Designing a Minibinder Against an Actinomycete mRNA Interferase

A phenylalanine sits in a helix near the C-terminal end of our target, an mRNA interferase from Actinomycetes. With the leucine beside it, it forms a greasy patch flanked by two aspartates.

Target sequence: MTDTAPALERGAVVWVDSDPTAGREQRGTRPALIVCSTDYLASVRDLAIVVPITSVDRGWPHHVPVEGDRTGLSKPSFAMTEQPRTTSTTRITRRTGTAGTDTMRRVDRWLRDFLDMSRGPGRE

Starting sequence of the 86-residue minibinder: MLRFRVVAAFDPESRIYPLRITNVETGRVTYAFLDARTNRLTLIARADRARRARADAIIRREGGERFELSGIASLFDQRVELRRLQ

Backbone model:
């Protein structure tokens, strides 16, 4: 008996099949970073909220380097925090690793800045 | 559940839909662009005053269509946004 299905959790580095791939630089299956909570994944079982990952360094501060001991990425890579997306979990085919906690803090900071979802005094 | 008030317009020059997104709880406004061909939503950074002003100006000029969304998943589900702009 195998338990090899991808474990989906906040911080997972995953690969997502893309339906609209015609003529663009990013085609086929692309890496993404899960940014929703474990509670969200448990509650909304068919969906995940991700940000796409690119290996192209455009120098934007909101393109956060994806770092950690075991990300599973072979190149320097960046989470494009300005492009969060809801995707079906059935399109997530692989998990290669996990982003480190510093990466996730920086990603969350940018998402909060874009959307102002929750802010307390002394946080940023 | 987070609630958002959205105003979307079409910019005929760039063929992209600027969006003004208001967090109903906090009143904070975020701007974005939606590319209808790819169905990709791109948020505009708060510090990018020029792009925010441009998006706002197009929305004021065109009038835009207003709607509300509940929850983050609806905001980032590009297919839902496209259907609302037709």
């Amino acid at each position: 008996m195998t338990d090899t299905a991808p474990a989906l959790e906040r911080g997972a580095v995953v690969w997502v099949d893309s339906d609209p791939t015609a003529g663009r630089e990013q085609r086929g299956t692309r890496p993404a970073l899960i940014v929703c909570s474990t509670d969200y994944l448990a509650s909304v079982r068919d969906l995940a909220i991700v940000v796409p990952i690119t290996s192209v360094d455009r120098g934007w501060p909101h393109h956060v380097p994806v770092e950690g001991d075991r990300t599973g990425l072979s190149k320097p890579s960046f989470a494009m925090t300005e492009q969060p997306r809801t995707t079906s979990t059935t399109r997530i085919t692989r998990r290669t690793g996990t982003a480190g906690t510093d990466t996730m803090r920086r990603v969350d900071r940018w998402l909060r800045d874009f959307l102002d979802m929750s802010r307390g005094p002394g946080r940023e | 559940m987070l609630r958002f008030r959205v105003v979307a317009a079409f910019d005929p020059e760039s063929r992209i839909y600027p969006l003004r997104i208001t967090n109903v709880e906090t009143g904070r406004v975020t701007y974005a662009f939606l590319d209808a061909r790819t169905n990709r939503l791109t948020l505009i950074a708060r510090a990018d005053r020029a792009r925010r002003a441009r998006a706002d100006a197009i929305i004021r000029r065109e009038g835009g269509e207003r709607f509300e969304l509940s929850g983050i998943a609806s905001l980032f589900d590009q297919r839902v946004e496209l259907r609302r702009l037709q």

All structures and outcomes here are computed, not measured, with each effect judged by comparing predicted interfaces. Every variant is made from the baseline, the best binder so far, and compared with it.

Q: What happens with D35→T + R40→I? Binder D35, in strand 3, has no steady target contact, while binder R40, in strand 4, rests against target R85, close to the like charges of target R30 and R85.

A: Predicted affinity falls sharply, and no reliable bound arrangement emerges. Relieving charge repulsion might seem helpful, but the arginine's packing may matter more, or D35 may support the fold. The pair does not separate these possibilities.

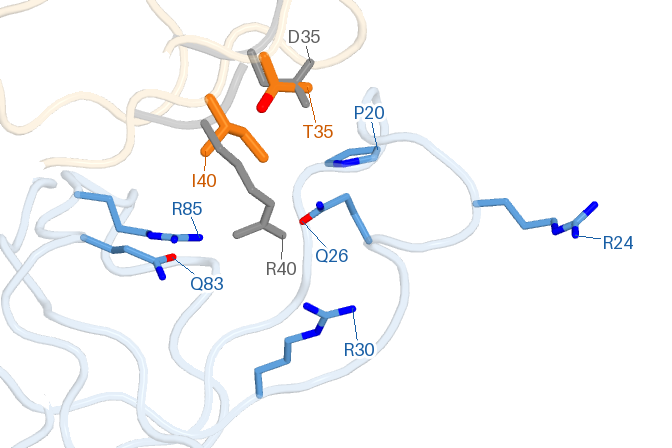
D35→T + R40→I, with old side chains gray, new ones orange, and target residues, including Q26, R30 and R85, blue. The close-ups each come from a single predicted structure, whose polar contacts are dashed; the text counts only contacts that most of the models share.

Q: Binder R28, in strand 3, lies against target D116 and forms a salt bridge with it. What does R28→Y do?

A: It is predicted to weaken binding, and the binder's placement becomes uncertain. Tyrosine offers bulk but no positive charge, so the lost pairing with the aspartate is the likely cost.

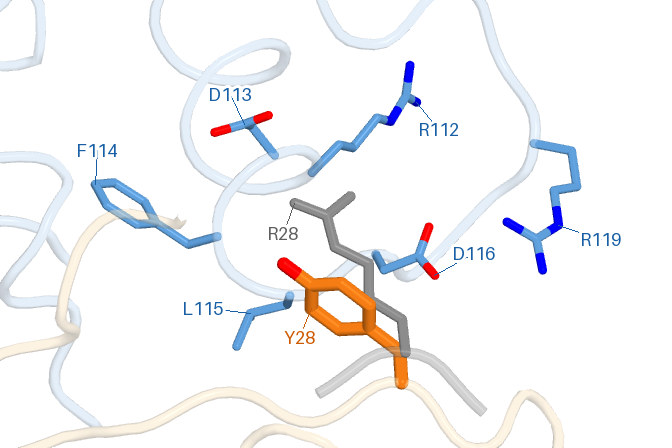
R28→Y near target D113, D116 and R119.

Q: Binder L43, in strand 4, makes a backbone-to-backbone hydrogen bond with target E82 and nestles against target E82, P84, F114 and L115. How does L43→I fare?

A: The variant is predicted to bind far more weakly, with no dependable docking. Isoleucine is just as greasy but branches closer to the backbone, which suggests that shape matters here.

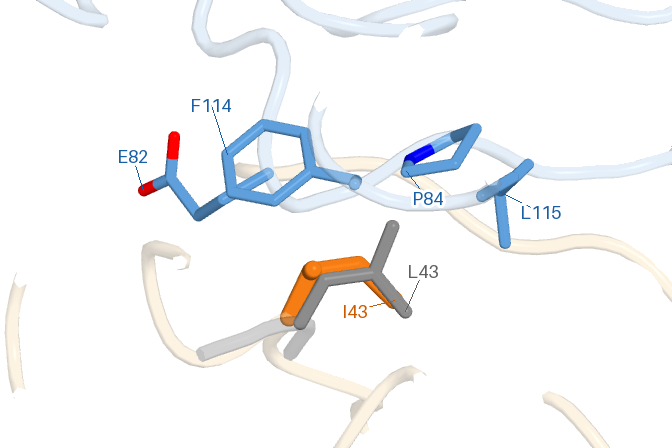
L43→I laid onto the baseline pose, beside target E82, P84, F114 and L115.

Q: Binder I44, in the adjoining loop, only grazes target F114. What follows from I44→S?

A: The mutation is predicted to be strongly deleterious, and the complex is no longer well defined. So faint a contact does not explain this; perhaps the isoleucine supports the binder's own structure.

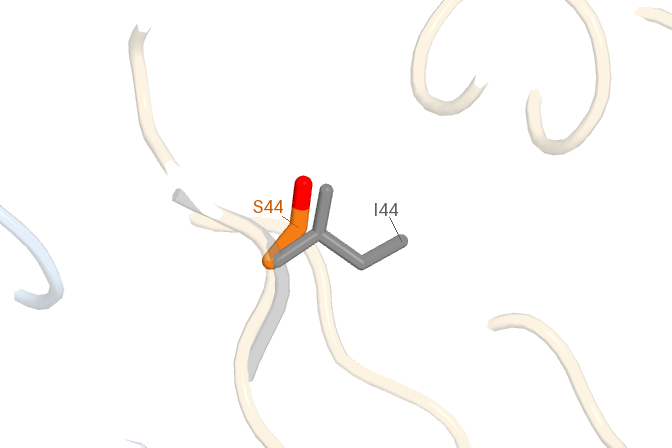
I44→S laid onto the baseline pose, with no target residue close enough to draw.

Q: Binder T30, in strand 3, hydrogen-bonds to the backbone of target F114, whose hydrophobic patch binder L43 also touches. What about T30→K + L43→E?

A: Predicted affinity falls steeply, leaving no trustworthy pose. Glutamate probably puts a charge against nonpolar surface, and lysine may be too long to keep threonine's bond, but neither can be blamed alone.

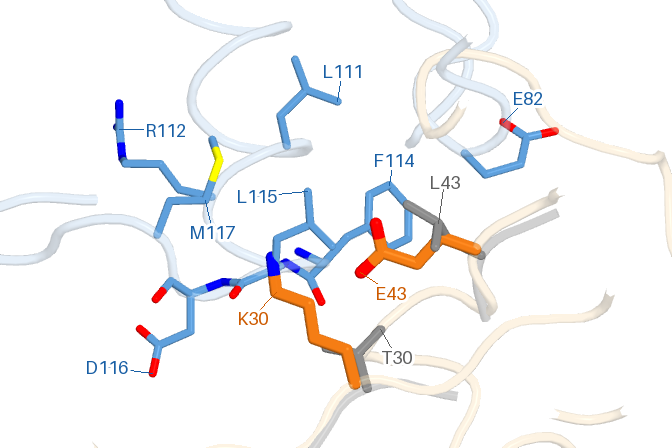
T30→K + L43→E on the baseline pose, near target E82, F114 and L115.

Q: Suppose binder R28, the salt-bridge partner of target D116, becomes acidic. What comes of R28→E?

A: It is predicted to impair binding severely, and the binder finds no settled position. Tyrosine only removes the attraction, whereas glutamate presumably adds repulsion, which fits the larger loss.

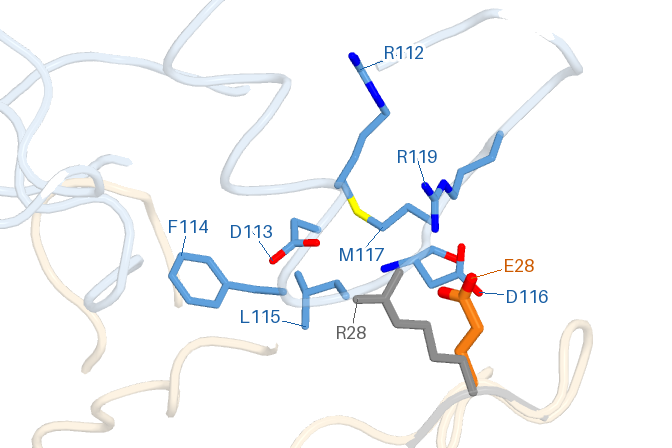
R28→E on the baseline pose, near target D113 and D116.

Q: Two binder loop residues make glancing contacts, A45 with target F114 and Q78 with target R85. What is the effect of A45→P + Q78→P?

A: Predicted affinity rises, and both prolines enter the baseline. P45 sits against target H62 and F114, P78 has no steady target contact, and binder R46 gains a salt bridge with target D116. The proline ring may add packing, and either proline may stiffen its loop, so the credit belongs to the pair.

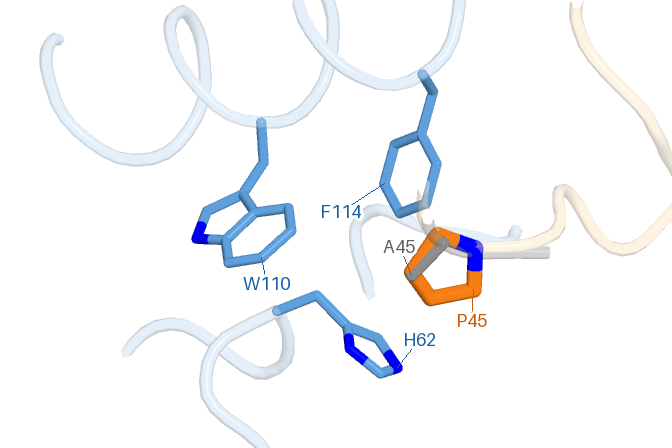
A45→P beside target H62, W110 and F114.

Q: Binder F76, in helix 2, fits against target I49, P84, R85 and L115, and its backbone hydrogen-bonds to that of target T86. Where does F76→A lead?

A: It is predicted to weaken binding greatly, with no credible docking. Alanine could still make the backbone bond, so the likely loss is the ring that fills this largely hydrophobic space.

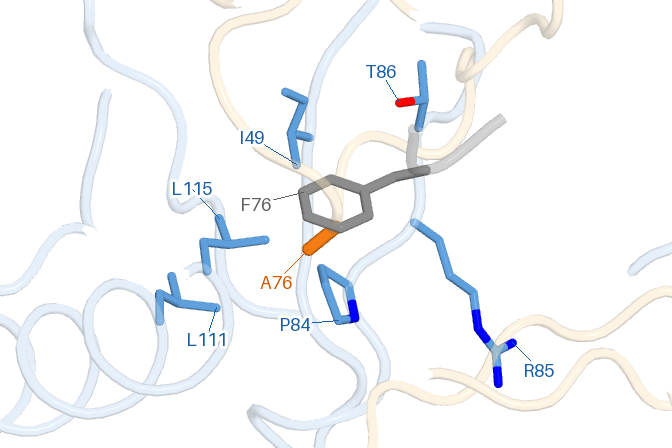
F76→A on the baseline pose, among target I49, P84, T86 and L115.

Q: In this baseline, binder R28 leans on target D116, while binder loop residue R46 touches target D113 and D116 and forms a salt bridge with the latter. How does R28→F + R46→M turn out?

A: A large fall in predicted affinity follows, and the pose becomes unreliable. Removing both positive charges probably leaves the aspartates without partners, although each mutation's share is unknown.

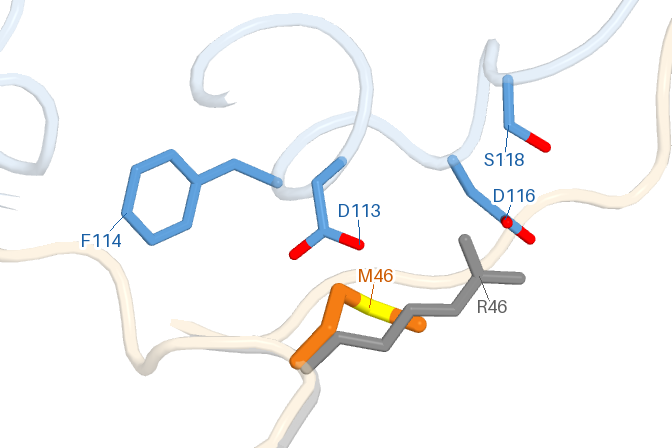
R46→M on the baseline pose, near target D113 and D116.

Q: Binder A73, in helix 2, hydrogen-bonds through its backbone to target T86. What does A73→G bring?

A: It is predicted to be about neutral, and the baseline keeps alanine. Glycine retains the bond, which needs no side chain. Binder R46 loses its packing against target D113 and its salt bridge with target D116, hinting that those particular contacts are dispensable.

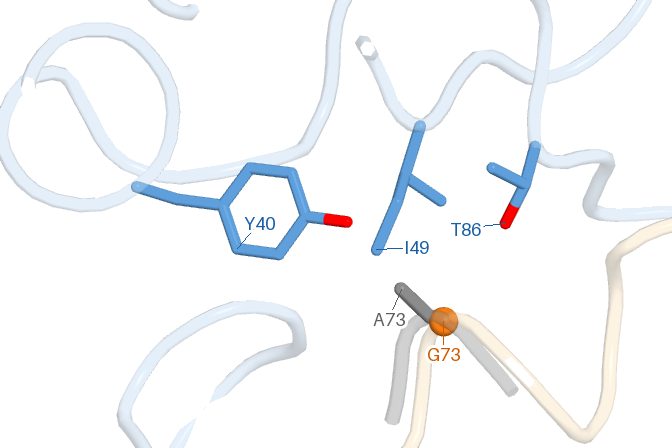
A73→G near target Y40, I49 and T86.

Q: Binder I72, also in helix 2, now rests on target L115. What happens with I72→R?

A: This variant is predicted to bind much more weakly and cannot be placed with confidence. A long, charged side chain is probably a poor match for these nonpolar surroundings.

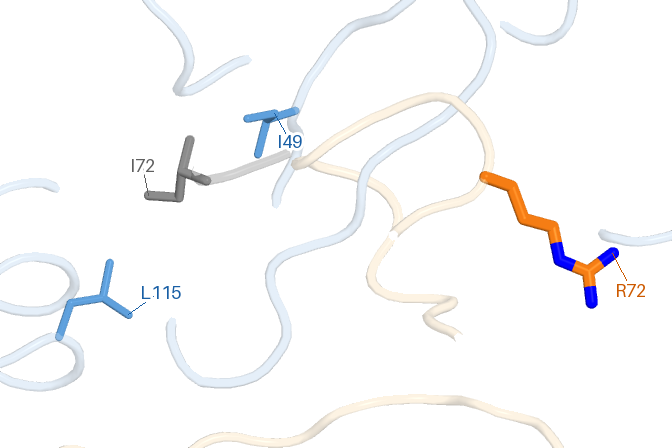
I72→R on the baseline pose, beside target I49 and L115.

Q: Binder T30 now both touches target F114 and hydrogen-bonds to its backbone. How does T30→V compare?

A: Predicted affinity falls a long way, and no clear binding mode remains. Valine has nearly the same shape, with a methyl in place of the hydroxyl, so the hydrogen bond appears to be what counts.

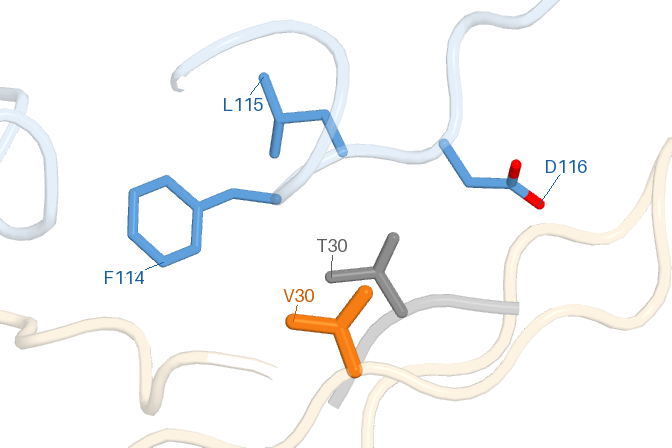
T30→V beside target F114, L115 and D116.

Q: In the binder's loops, P45 contacts target H62 and F114, and D77 contacts target T86. What results from P45→V + D77→L?

A: Together they are predicted to be highly deleterious, leaving the docking uncertain. Valine may give up proline's rigidity and fit, or leucine may suit the polar threonine poorly. Either or both could be responsible.

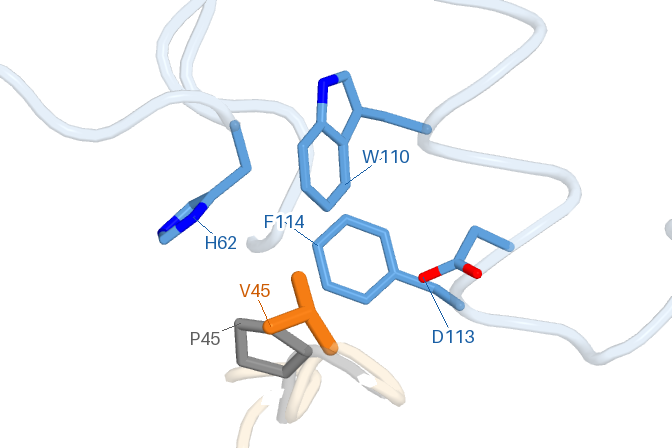
P45→V on the baseline pose, near target H62, W110 and F114.

Q: Binder L43 lies against acidic target E82 as well as target P84 and F114. What does L43→R do there?

A: It is predicted to impair binding heavily, with no convincing complex. Arginine could in principle pair with E82, but the position seems to need a compact hydrophobe against the proline and phenylalanine.

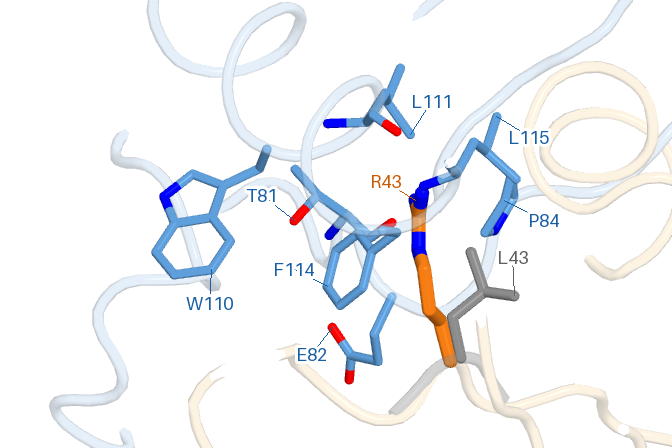
L43→R on the baseline pose, among target E82, P84, W110 and F114.

Q: Binder L43 and F76 both touch target P84, and they make backbone bonds to target E82 and T86, respectively. What about L43→I + F76→A?

A: The combination is predicted to weaken binding drastically, and its placement is unresolved. Each mutation is costly alone, and nothing suggests that one compensates for the other.

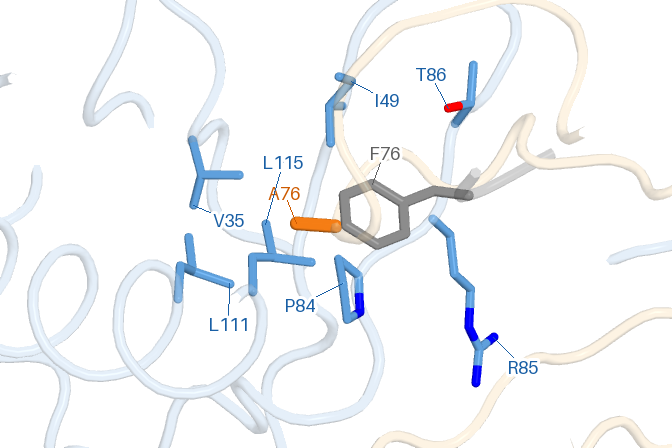
F76→A from the double variant, on the baseline pose near target I49, P84 and L115.

Q: Binder T30 touches target F114 and bonds to its backbone, between target D113 and D116 along the chain. How does T30→E fare?

A: Far weaker binding is predicted, without a reliable pose. If threonine donates its hydrogen bond to a backbone carbonyl, a charged glutamate cannot substitute, and the nearby aspartates may repel it too.

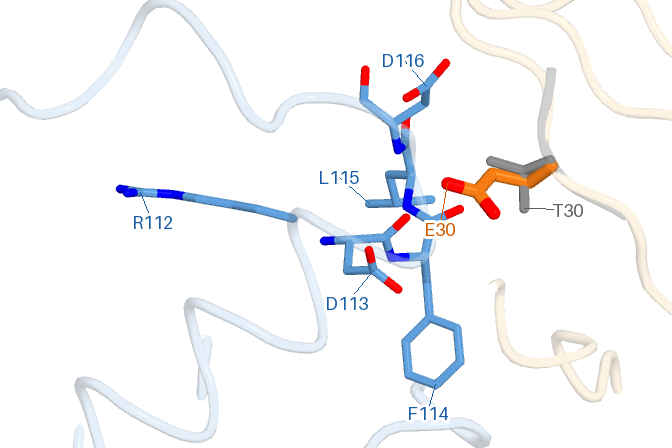
T30→E on the baseline pose, near target D113, F114 and D116.

Q: Binder I72 meets target L115 from helix 2. What is the effect of I72→V?

A: Predicted affinity rises sharply, and valine joins the baseline. V72 settles against target M117 and P121. Binder L2 gains contact with target E124, binder N23 hydrogen-bonds to the backbone of target L115, and binder T26 presses against target D116. Binder R46 loses its packing against target D113 and its salt bridge with target D116. A slightly smaller hydrophobe may let the target's C-terminal stretch lie closer to the binder.

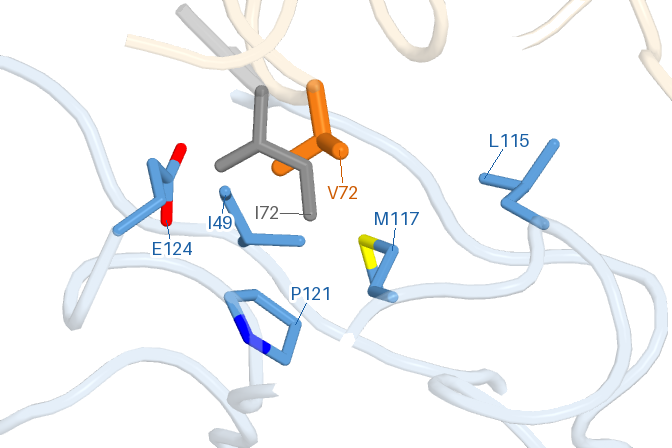
I72→V among target L115, M117, P121 and E124.

The best design overall carries A45→P + I72→V + Q78→P. It is predicted to bind far more tightly than the start, and its interface is modelled with confidence.

Final sequence: MLRFRVVAAFDPESRIYPLRITNVETGRVTYAFLDARTNRLTLIPRADRARRARADAIIRREGGERFELSGVASLFDPRVELRRLQ

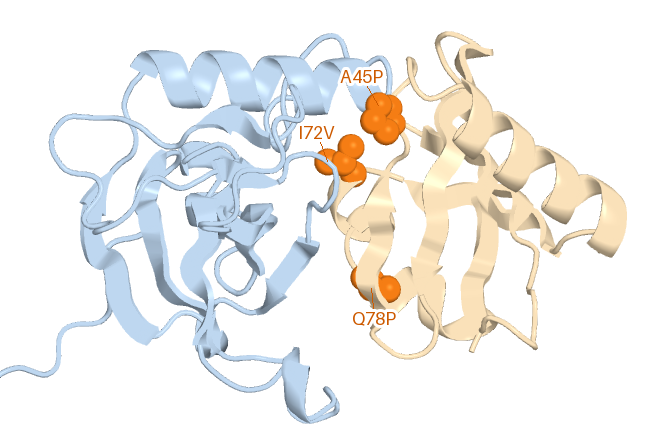
The final complex, with the target pale blue, the binder pale orange, and side chains that differ from the start as orange spheres.

The predictions favor a binder that covers target I49, P84, F114 and L115 with well-fitted hydrophobes: leucine at binder position 43, where even isoleucine is costly, and a phenylalanine ring at 76. They prefer valine at 72, facing target M117 and P121, and keep isoleucine at 44 despite its minimal contact. Prolines at 45 and 78 are favored as a pair, with the first against target H62 and F114.

Around this core, they favor a threonine hydroxyl at binder position 30 for the backbone of target F114, and positive charge toward target D113 and D116, from binder R28 and possibly R46. Backbone hydrogen bonds to target E82 and T86 complete the modelled interface. Binder D35, R40 and D77 change only in paired mutations, so keeping them is a precaution. The changes to avoid are charge at binder positions 43 or 72, loss of the ring at 76, loss of the hydroxyl at 30, and acidic side chains facing the target's aspartates.